Target, a RelE/ParE family toxin of a type II toxin-antitoxin system from Phenylobacterium sp. (possibly one domain of it): MVRSVSRYSEIVILSWGNDDAKAVFEGRSPRAVPTMILKRARRILAQLNAAAVIGDMGSPPGNMLHKLKGTNTWAVRVNEQHRVTLQWTDEGPEEVRLGDYH

Starting binder, a 122-residue nanobody numbered sequentially along its chain: QVQLVESGGGVVQAGGSLRLSCAASGSNVKINVMAWYRQAPGNVRRLVAAIRIRDGKTNYEDSVRGRFTISRDNAENTVSLQMNSLKPEDTAIYYCNVVAIDLDTGRRFSSWGQGTQVTVSS

Predicted structure:
Amino acid sequence: MVRSVSRYSEIVILSWGNDDAKAVFEGRSPRAVPTMILKRARRILAQLNAAAVIGDMGSPPGNMLHKLKGTNTWAVRVNEQHRVTLQWTDEGPEEVRLGDYH
Amino acid sequence: QVQLVESGGGVVQAGGSLRLSCAASGSNVKINVMAWYRQAPGNVRRLVAAIRIRDGKTNYEDSVRGRFTISRDNAENTVSLQMNSLKPEDTAIYYCNVVAIDLDTGRRFSSWGQGTQVTVSS
């Protein structure tokens, strides 16, 4: 039985850039997302959900937090091929996506 | 800081209705999201409904979808939860929650109300 996520969450992300990110955050295992990255992707999404400022995503250093050149989009590394991207606004994280570097 | 005042709880028979209200106040904050959580005896506190203050976008727990409606009054920083077709399993302490930005620091934070009891009898 797939357990629902966010049982005790102080913050709710309401703006998703793709369905895969939302599904992984909610504890599901979408077909397009490799099983081997699910644990880390969920951890990064949970950290983002709880972040007070975008700088909080800069730890641990393996997150490789950076702003994409010429945009208001931030990227957090999941592995060598996958990342979480988001826009950081005064509403918190918006347009949260999970995908590969392409 | 944000102060939250909840009201509207009580005892009602199954099939009945209640309307919860939560008013948020604070200086130098921007309120982004207001939500209701509930906690039944022996269980963890769980999200019931949330509303984004900016545009009214909502999210509901599956077990309440179609029965409960969250709505906002931005002029008063007030959110309401209309609870219809109440069932005994809806019995819980209902907590108001806000997610806000502290305008002095730019930091995002959350705050909780004290809770209001809802009891649905058979």

The site spans the target's Arg7 to Leu14, a patch around Ala52, and an acidic stretch containing Asp90, Glu91 and Glu94. The nanobody's CDR1 and CDR2 face the acidic stretch and Leu14, its framework lies along Arg7 to Val12, and CDR3 reaches across to Ala52. All structures and mutation effects here are computed predictions, not measurements. Each variant is built on and compared with the incumbent, the best design so far.

## Variant 1: N32L + R108I + S110H

Asn32 in CDR1 hydrogen bonds to the backbone of target Asp90. In CDR3, Arg108 rests against target Ile11, Ala52, Gly92 and Pro93 and bonds to the backbone of Asn49, Ala51 and Ala52, while Ser110 bonds to target Glu10.

The variant underperforms badly in silico. No reliable pose emerges, and with several polar contacts disturbed together, no single mutation can be blamed.

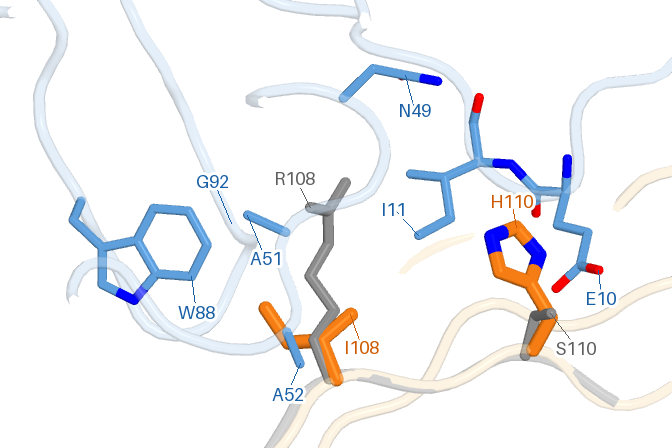
R108I and S110H laid onto the incumbent's pose near target Glu10, Ile11 and Ala52, with old side chains gray, new ones orange and target residues blue. In every panel, a dashed line is a polar contact in that particular model; the description keeps to bonds found in a majority of the models.

## Variant 2: N97G + R108Y + S110G

Asn97 in CDR3 only grazes target Glu10, Ser110 hydrogen bonds to it, and Arg108 holds the Ala52 patch.

The modelled interaction gets weaker, and the pose is uncertain. The glycines may loosen CDR3, and tyrosine may be a poor substitute for arginine's flexible reach.

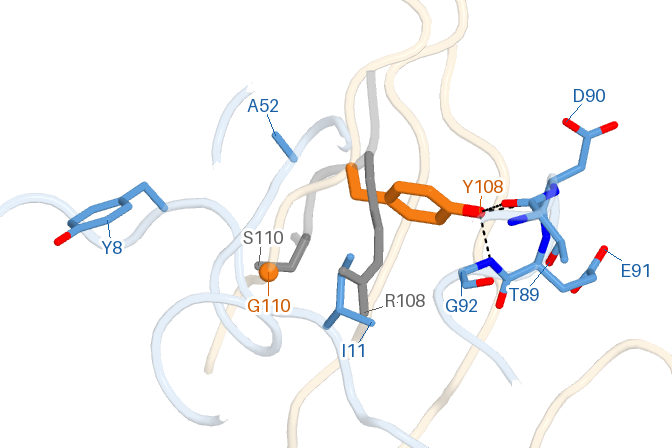
R108Y and S110G with target Ile11, Ala52, Glu91 and Gly92.

## Variant 3: V33A + R108P

Val33 in CDR1 leans on target Leu14, and the main chain of Arg108 pairs with that of target Ala52.

This pair is predicted to diminish binding sharply, leaving no dependable pose. Proline has no backbone NH to donate and alanine offers less hydrophobic surface, so either could contribute.

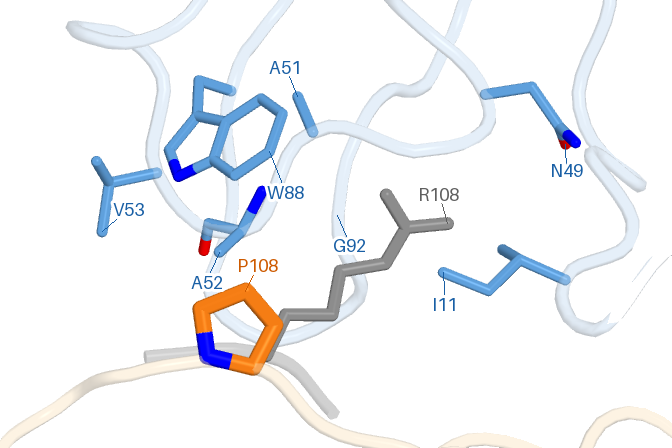
R108P laid onto the incumbent's pose near target Ile11, Ala52 and Trp88.

## Variant 4: N32I

Asn32 lies against target Glu91 and hydrogen bonds to the Asp90 backbone.

The variant outperforms the starting design in silico and becomes the incumbent. Ile32 gives up the hydrogen bond but stays against Glu91, and binder Lys30 now packs there too. Nonpolar contact with the glutamate's carbon stem seems to be worth more than the lost bond.

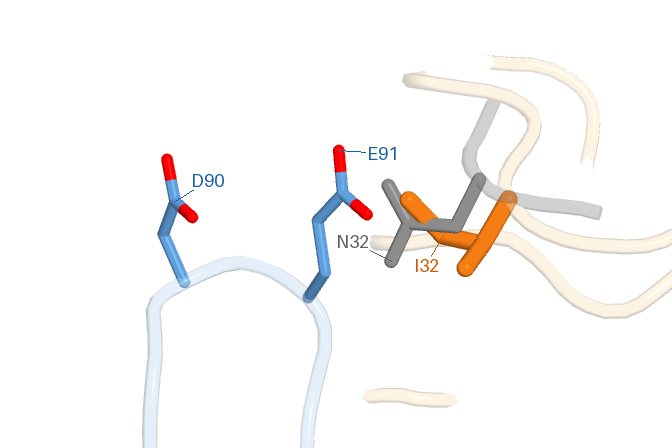
N32I with target Asp90 and Glu91.

## Variant 5: R108L

Arg108 touches target Ile11, Ala52 and Pro93 and bonds to the backbone of Asn49, Ala51 and Ala52.

With leucine, the modelled interaction gets much weaker and no trustworthy pose is found. This single mutation shows that the position is sensitive. Leucine is shorter, branched and unable to make side-chain hydrogen bonds, any of which may matter.

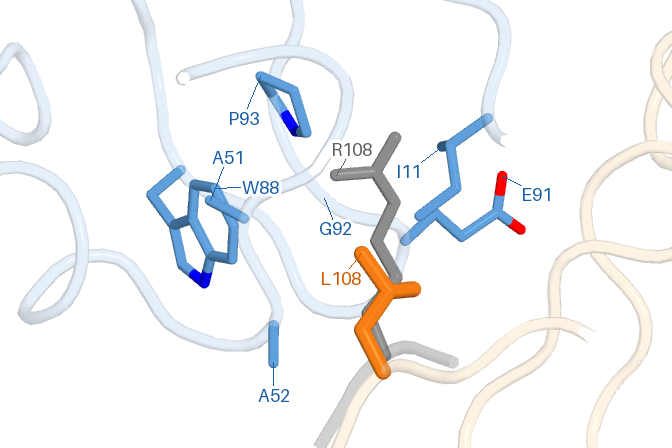
R108L laid onto the incumbent's pose near target Ile11, Ala52, Trp88 and Pro93.

## Variant 6: R54H + K57H + V99F

In CDR2, Arg54 forms salt bridges with target Glu91 and Glu94, and Lys57 bonds to the backbone of target Leu14. Val99 in CDR3 sits against target Ile11.

Predicted binding falls steeply, and the nanobody cannot be placed with confidence. The mostly neutral histidines reduce positive charge near an acidic surface, and phenylalanine may crowd the interface, but these effects cannot be separated.

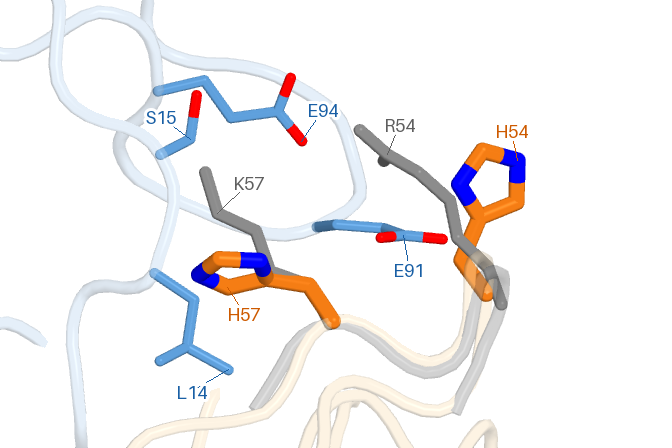
R54H and K57H laid onto the incumbent's pose near target Leu14, Glu91 and Glu94.

## Variant 7: N97T + R108I

Asn97 brushes target Glu10, while Arg108 reaches the target backbone at Asn49 and Ala51.

In silico, the variant underperforms by a wide margin. The pose shifts, Thr97 makes no consistent contact, and binder Trp112 leaves Glu10. Ile108 keeps the main-chain bond to target Ala52 and meets Trp88, but these apparently do not offset the losses.

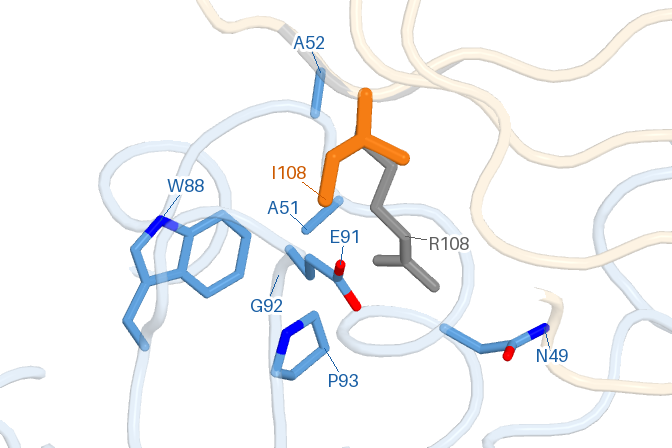
R108I with target Asn49, Ala51, Ala52 and Trp88.

## Variant 8: R108H

Arg108 spans target Ile11, Ala52 and Pro93, with hydrogen bonds to the nearby backbone.

Histidine is predicted to diminish binding greatly. It touches target Ala52 and Trp88 and bonds to the Ala52 backbone, but misses Asn49 and Ala51. Binder Lys57 also loses its bond to target Leu14, and Val99 its contact with Ile11. A short, rigid ring probably fits less well than a long, flexible chain.

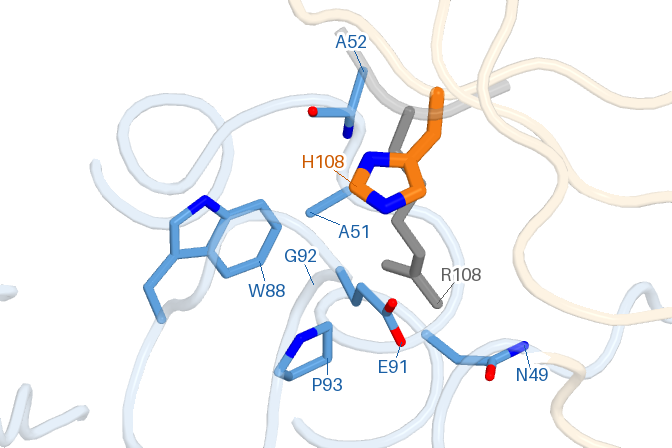
R108H with target Asn49, Ala51, Ala52 and Trp88.

## Variant 9: I32N + R54N

Ile32 and Arg54 both lie against target Glu91, and the arginine pairs with the charges of Glu91 and Glu94.

The modelled interaction becomes far weaker. Asn32 hydrogen bonds to Glu91, Asn54 touches it without salt bridges, and contacts around target Ile11 rearrange. Reverting position 32 undoes an earlier gain, and removing the charge at 54 may add to the cost.

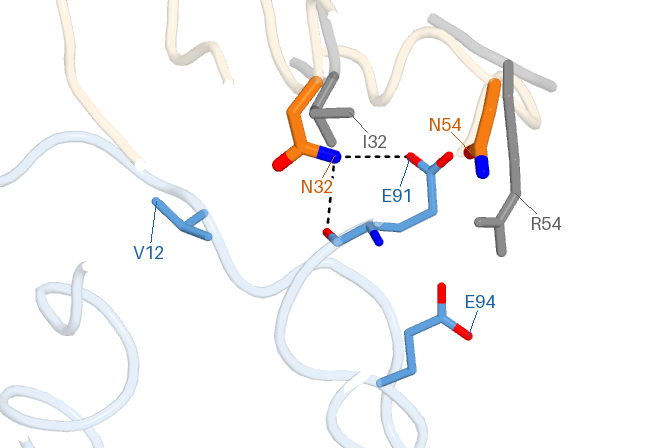
R54N and I32N with target Val12, Glu91 and Glu94.

## Variant 10: R54K + D55G + A100G

Arg54 bridges to target Glu91 and Glu94. Neither Asp55 in CDR2 nor Ala100 in CDR3 makes lasting target contact.

Together the mutations are predicted to boost binding, and all are carried forward. Lys54 rests on Glu91 without the salt bridges, and the glycines make no steady contact. In a shifted pose, binder Ile32 gains target Leu14, Val33 moves from Leu14 to Ile11, and Arg45 meets Tyr8. Removing a negative charge near the acidic stretch, or letting the loops resettle, could explain the gain, but no mutation is isolated.

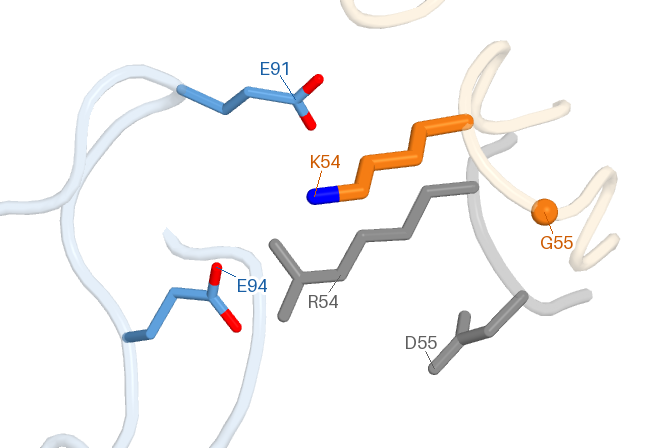
R54K and D55G with target Glu91 and Glu94.

## Variant 11: I32L + V99I + G106V

Ile32 now contacts target Leu14 and Glu91, Val99 touches Glu10, and Gly106 in CDR3 skims Ala52 and Val53.

The variant heavily underperforms the incumbent in silico, with no convincing pose. Although the first two mutations are conservative, they alter shape at the interface, and valine at 106 may prevent a turn that glycine allows.

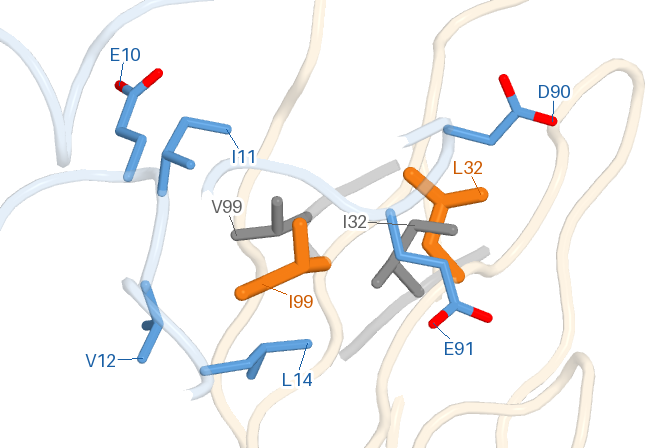
V99I and I32L with target Glu10, Val12, Leu14 and Glu91.

## Variant 12: S110R

Ser110 sits against target Glu10 and hydrogen bonds to it.

Arginine makes the modelled interaction much weaker. It does form a salt bridge with Glu10, but framework Arg45 loses target Tyr8 and Leu47 loses Ile11. The larger side chain probably pries the framework away, costing more than the charge pair returns.

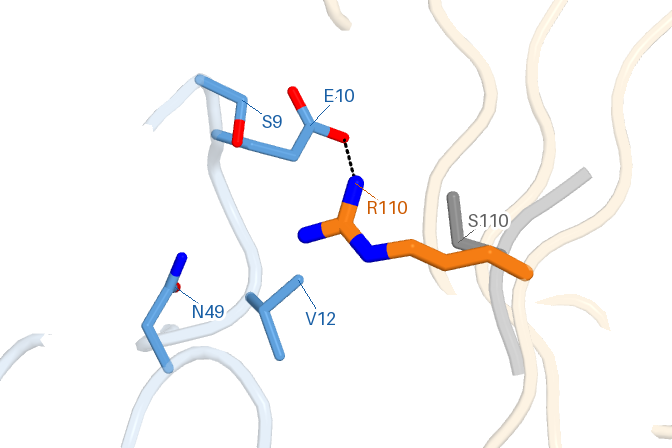
S110R with target Ser9, Glu10 and Val12.

## Variant 13: R108K

In the incumbent's pose, Arg108 touches target Val12 and Ala52, pairs main chains with Ala52 and bonds to the Glu91 backbone.

A large drop in predicted binding follows. Lys108 bonds to the backbone of target Asn49 and Ala51 instead, and the main-chain pairing disappears. As the pose shifts, binder Ile32 leaves target Leu14 and Tyr37 loses its bond to Ser9. Positive charge alone is evidently not enough here.

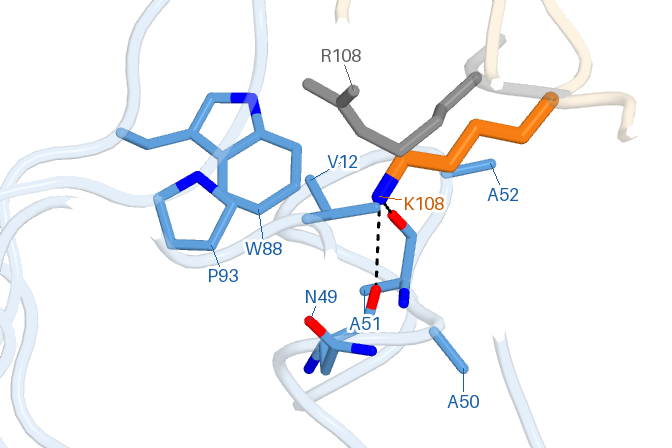
R108K with target Val12, Asn49, Ala51 and Ala52.

## Variant 14: V33W + S110N

Val33 contacts target Ile11, and Ser110 bonds to target Glu10.

This variant underperforms markedly in silico. Trp33 covers target Ile11 and Leu14, but binder Ile32 loses Leu14. Asn110 only brushes target Ser9, and binder Val99 also comes off Glu10. Either larger side chain may be displacing its neighbors.

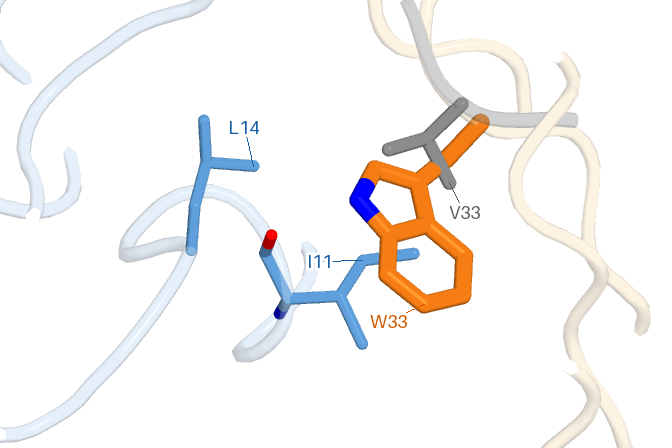
V33W with target Ile11 and Leu14.

## Variant 15: R108F

Arg108 lies against target Val12 and Ala52 and bonds to the backbone at Ala52 and Glu91.

Phenylalanine is predicted to diminish binding severely. It keeps the main-chain bond and packs against target Ala52, Trp88, Glu91 and Gly92. However, the pose shifts, breaking binder Ile32's contact with target Leu14 and Tyr37's bond to Ser9. The rigid ring seems to fit only at the expense of the wider interface.

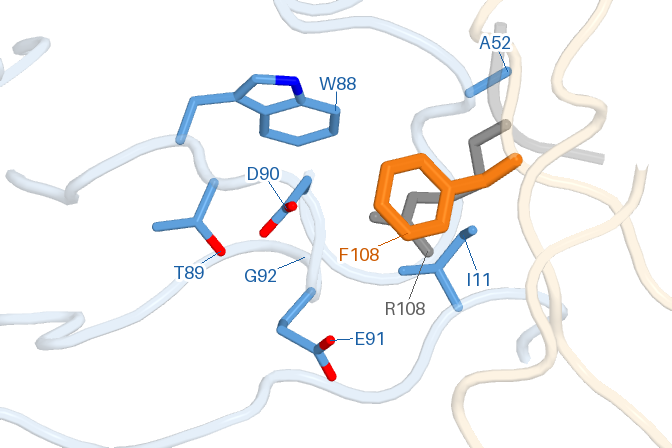
R108F with target Ala52, Trp88, Glu91 and Gly92.

## Variant 16: I101K + R108M

Ile101 in CDR3 touches target Glu91, and Arg108 stretches between target Val12, Ala52 and the Glu91 backbone.

The modelled interaction gets stronger, making this the incumbent. Lys101 bonds to the backbone of target Asp90 and brings positive charge to the acidic stretch. Met108 keeps the main-chain bond to Ala52 and nestles against Ala52, Trp88, Glu91 and Gly92. Phenylalanine touched the same residues, so methionine's flexibility may let it fit without moving the binder, though the gain could equally come from Lys101.

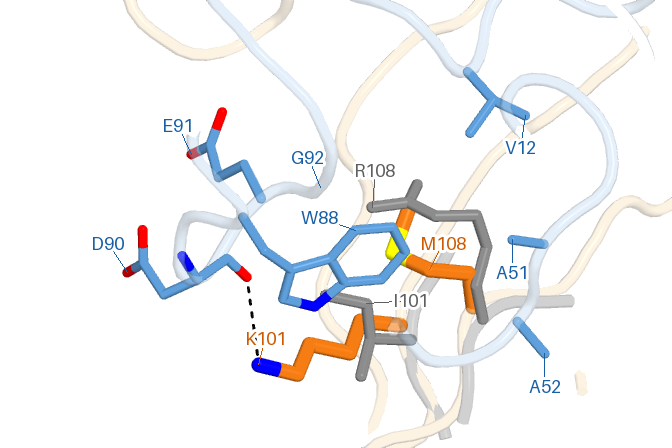
R108M and I101K with target Ala52, Trp88, Asp90 and Glu91.

## Variant 17: I32S + K101I

Ile32 lies between target Leu14 and Glu91, and Lys101 bonds to the Asp90 backbone.

The pair underperforms drastically in silico and yields no well-defined pose. Serine removes nonpolar bulk and isoleucine removes a charged hydrogen-bond donor. Because both change at once, the contribution of Lys101 remains unresolved.

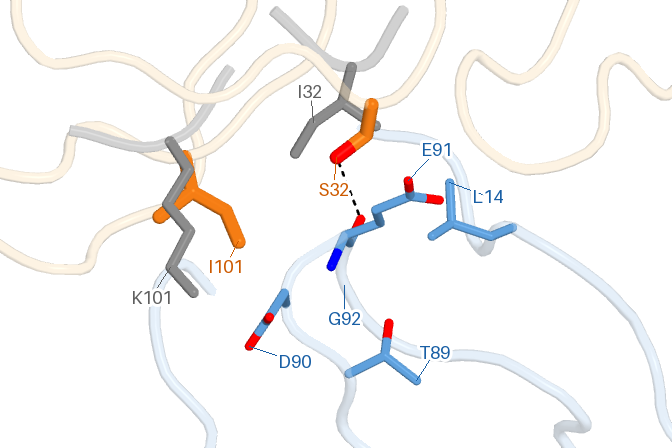
I32S and K101I with target Leu14, Asp90 and Glu91.

## Variant 18: S110H

Ser110 still packs against and hydrogen bonds to target Glu10.

Predicted binding is far weaker with histidine. His110 touches target Glu10 and Val12 without the hydrogen bond, while binder Trp112 loses its own bond to Glu10 and Val99 its contact. A new salt bridge from binder Lys101 to target Asp90 does not compensate. As with arginine, extra bulk here appears to disturb neighboring contacts.

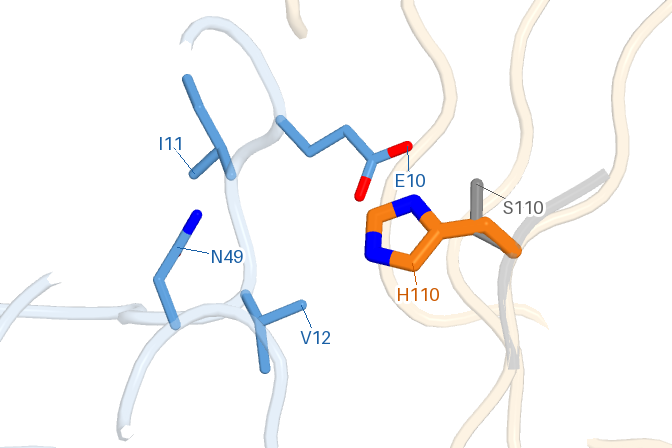
S110H with target Glu10, Ile11 and Val12.

## Variant 19: I32F + M108R

Ile32 contacts target Leu14 and Glu91, and Met108 sits among target Ala52, Trp88, Glu91 and Gly92.

The modelled interaction weakens greatly. Arg108 bonds to the target backbone at Val12, Ala51, Ala52 and Glu91, and salt bridges form from binder Lys101 to Asp90 and Arg107 to Asp56. Yet Phe32 misses target Leu14, and binder Lys30 and Lys54 both lose Glu91. Crowding by Phe32 is a plausible cause, though it is not tested alone.

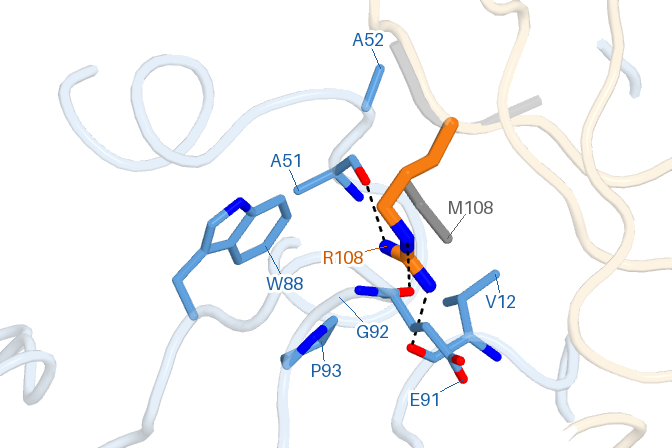
M108R with target Val12, Ala51, Ala52, Trp88 and Glu91.

## The best design

Variant 16 is the best overall, carrying N32I + R54K + D55G + A100G + I101K + R108M. It far outperforms the starting design in silico, with a confidently predicted interface.

Final sequence: QVQLVESGGGVVQAGGSLRLSCAASGSNVKIIVMAWYRQAPGNVRRLVAAIRIKGGKTNYEDSVRGRFTISRDNAENTVSLQMNSLKPEDTAIYYCNVVGKDLDTGRMFSSWGQGTQVTVSS

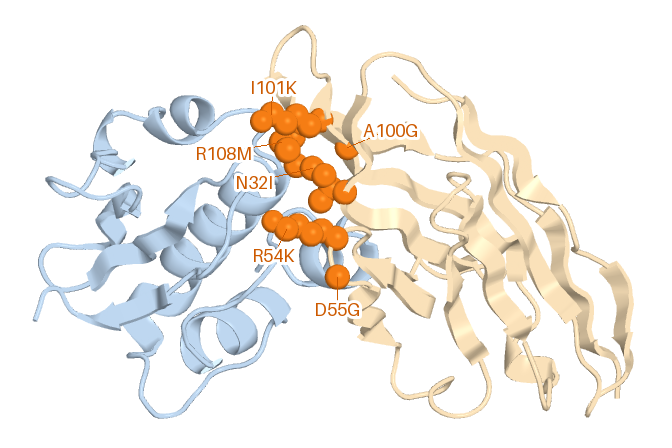
The whole final complex, with the target pale blue, the binder pale orange and side chains that differ from the start as orange spheres.

## What the target wants

The predictions favor positive side chains around the target's acidic stretch. Binder Lys30 pairs with Asp90 and Glu91, and Arg52 with Glu91 and Glu94, although neither is varied. Lys54 and Lys101 add contacts nearby. Position 32 does best as isoleucine, a compact nonpolar residue between target Leu14 and Glu91.

At the target's Ala52 patch, the predictions favor a main-chain hydrogen bond from binder position 108 and a long, flexible side chain: arginine, or methionine in the company of Lys101. Leucine, histidine, phenylalanine and even lysine each fare much worse than arginine.

Target Glu10 appears to suit a small hydrogen-bonding serine at binder position 110, flanked by Val99 and Trp112. Framework Tyr37, Arg45 and Leu47 extend the interface along target Tyr8 to Ile11.

The predictions argue against added bulk at 110, branched or ring-shaped side chains at 108, and reverting 32 to asparagine. More broadly, they disfavor gaining a salt bridge or local packing at the cost of contacts elsewhere in the interface.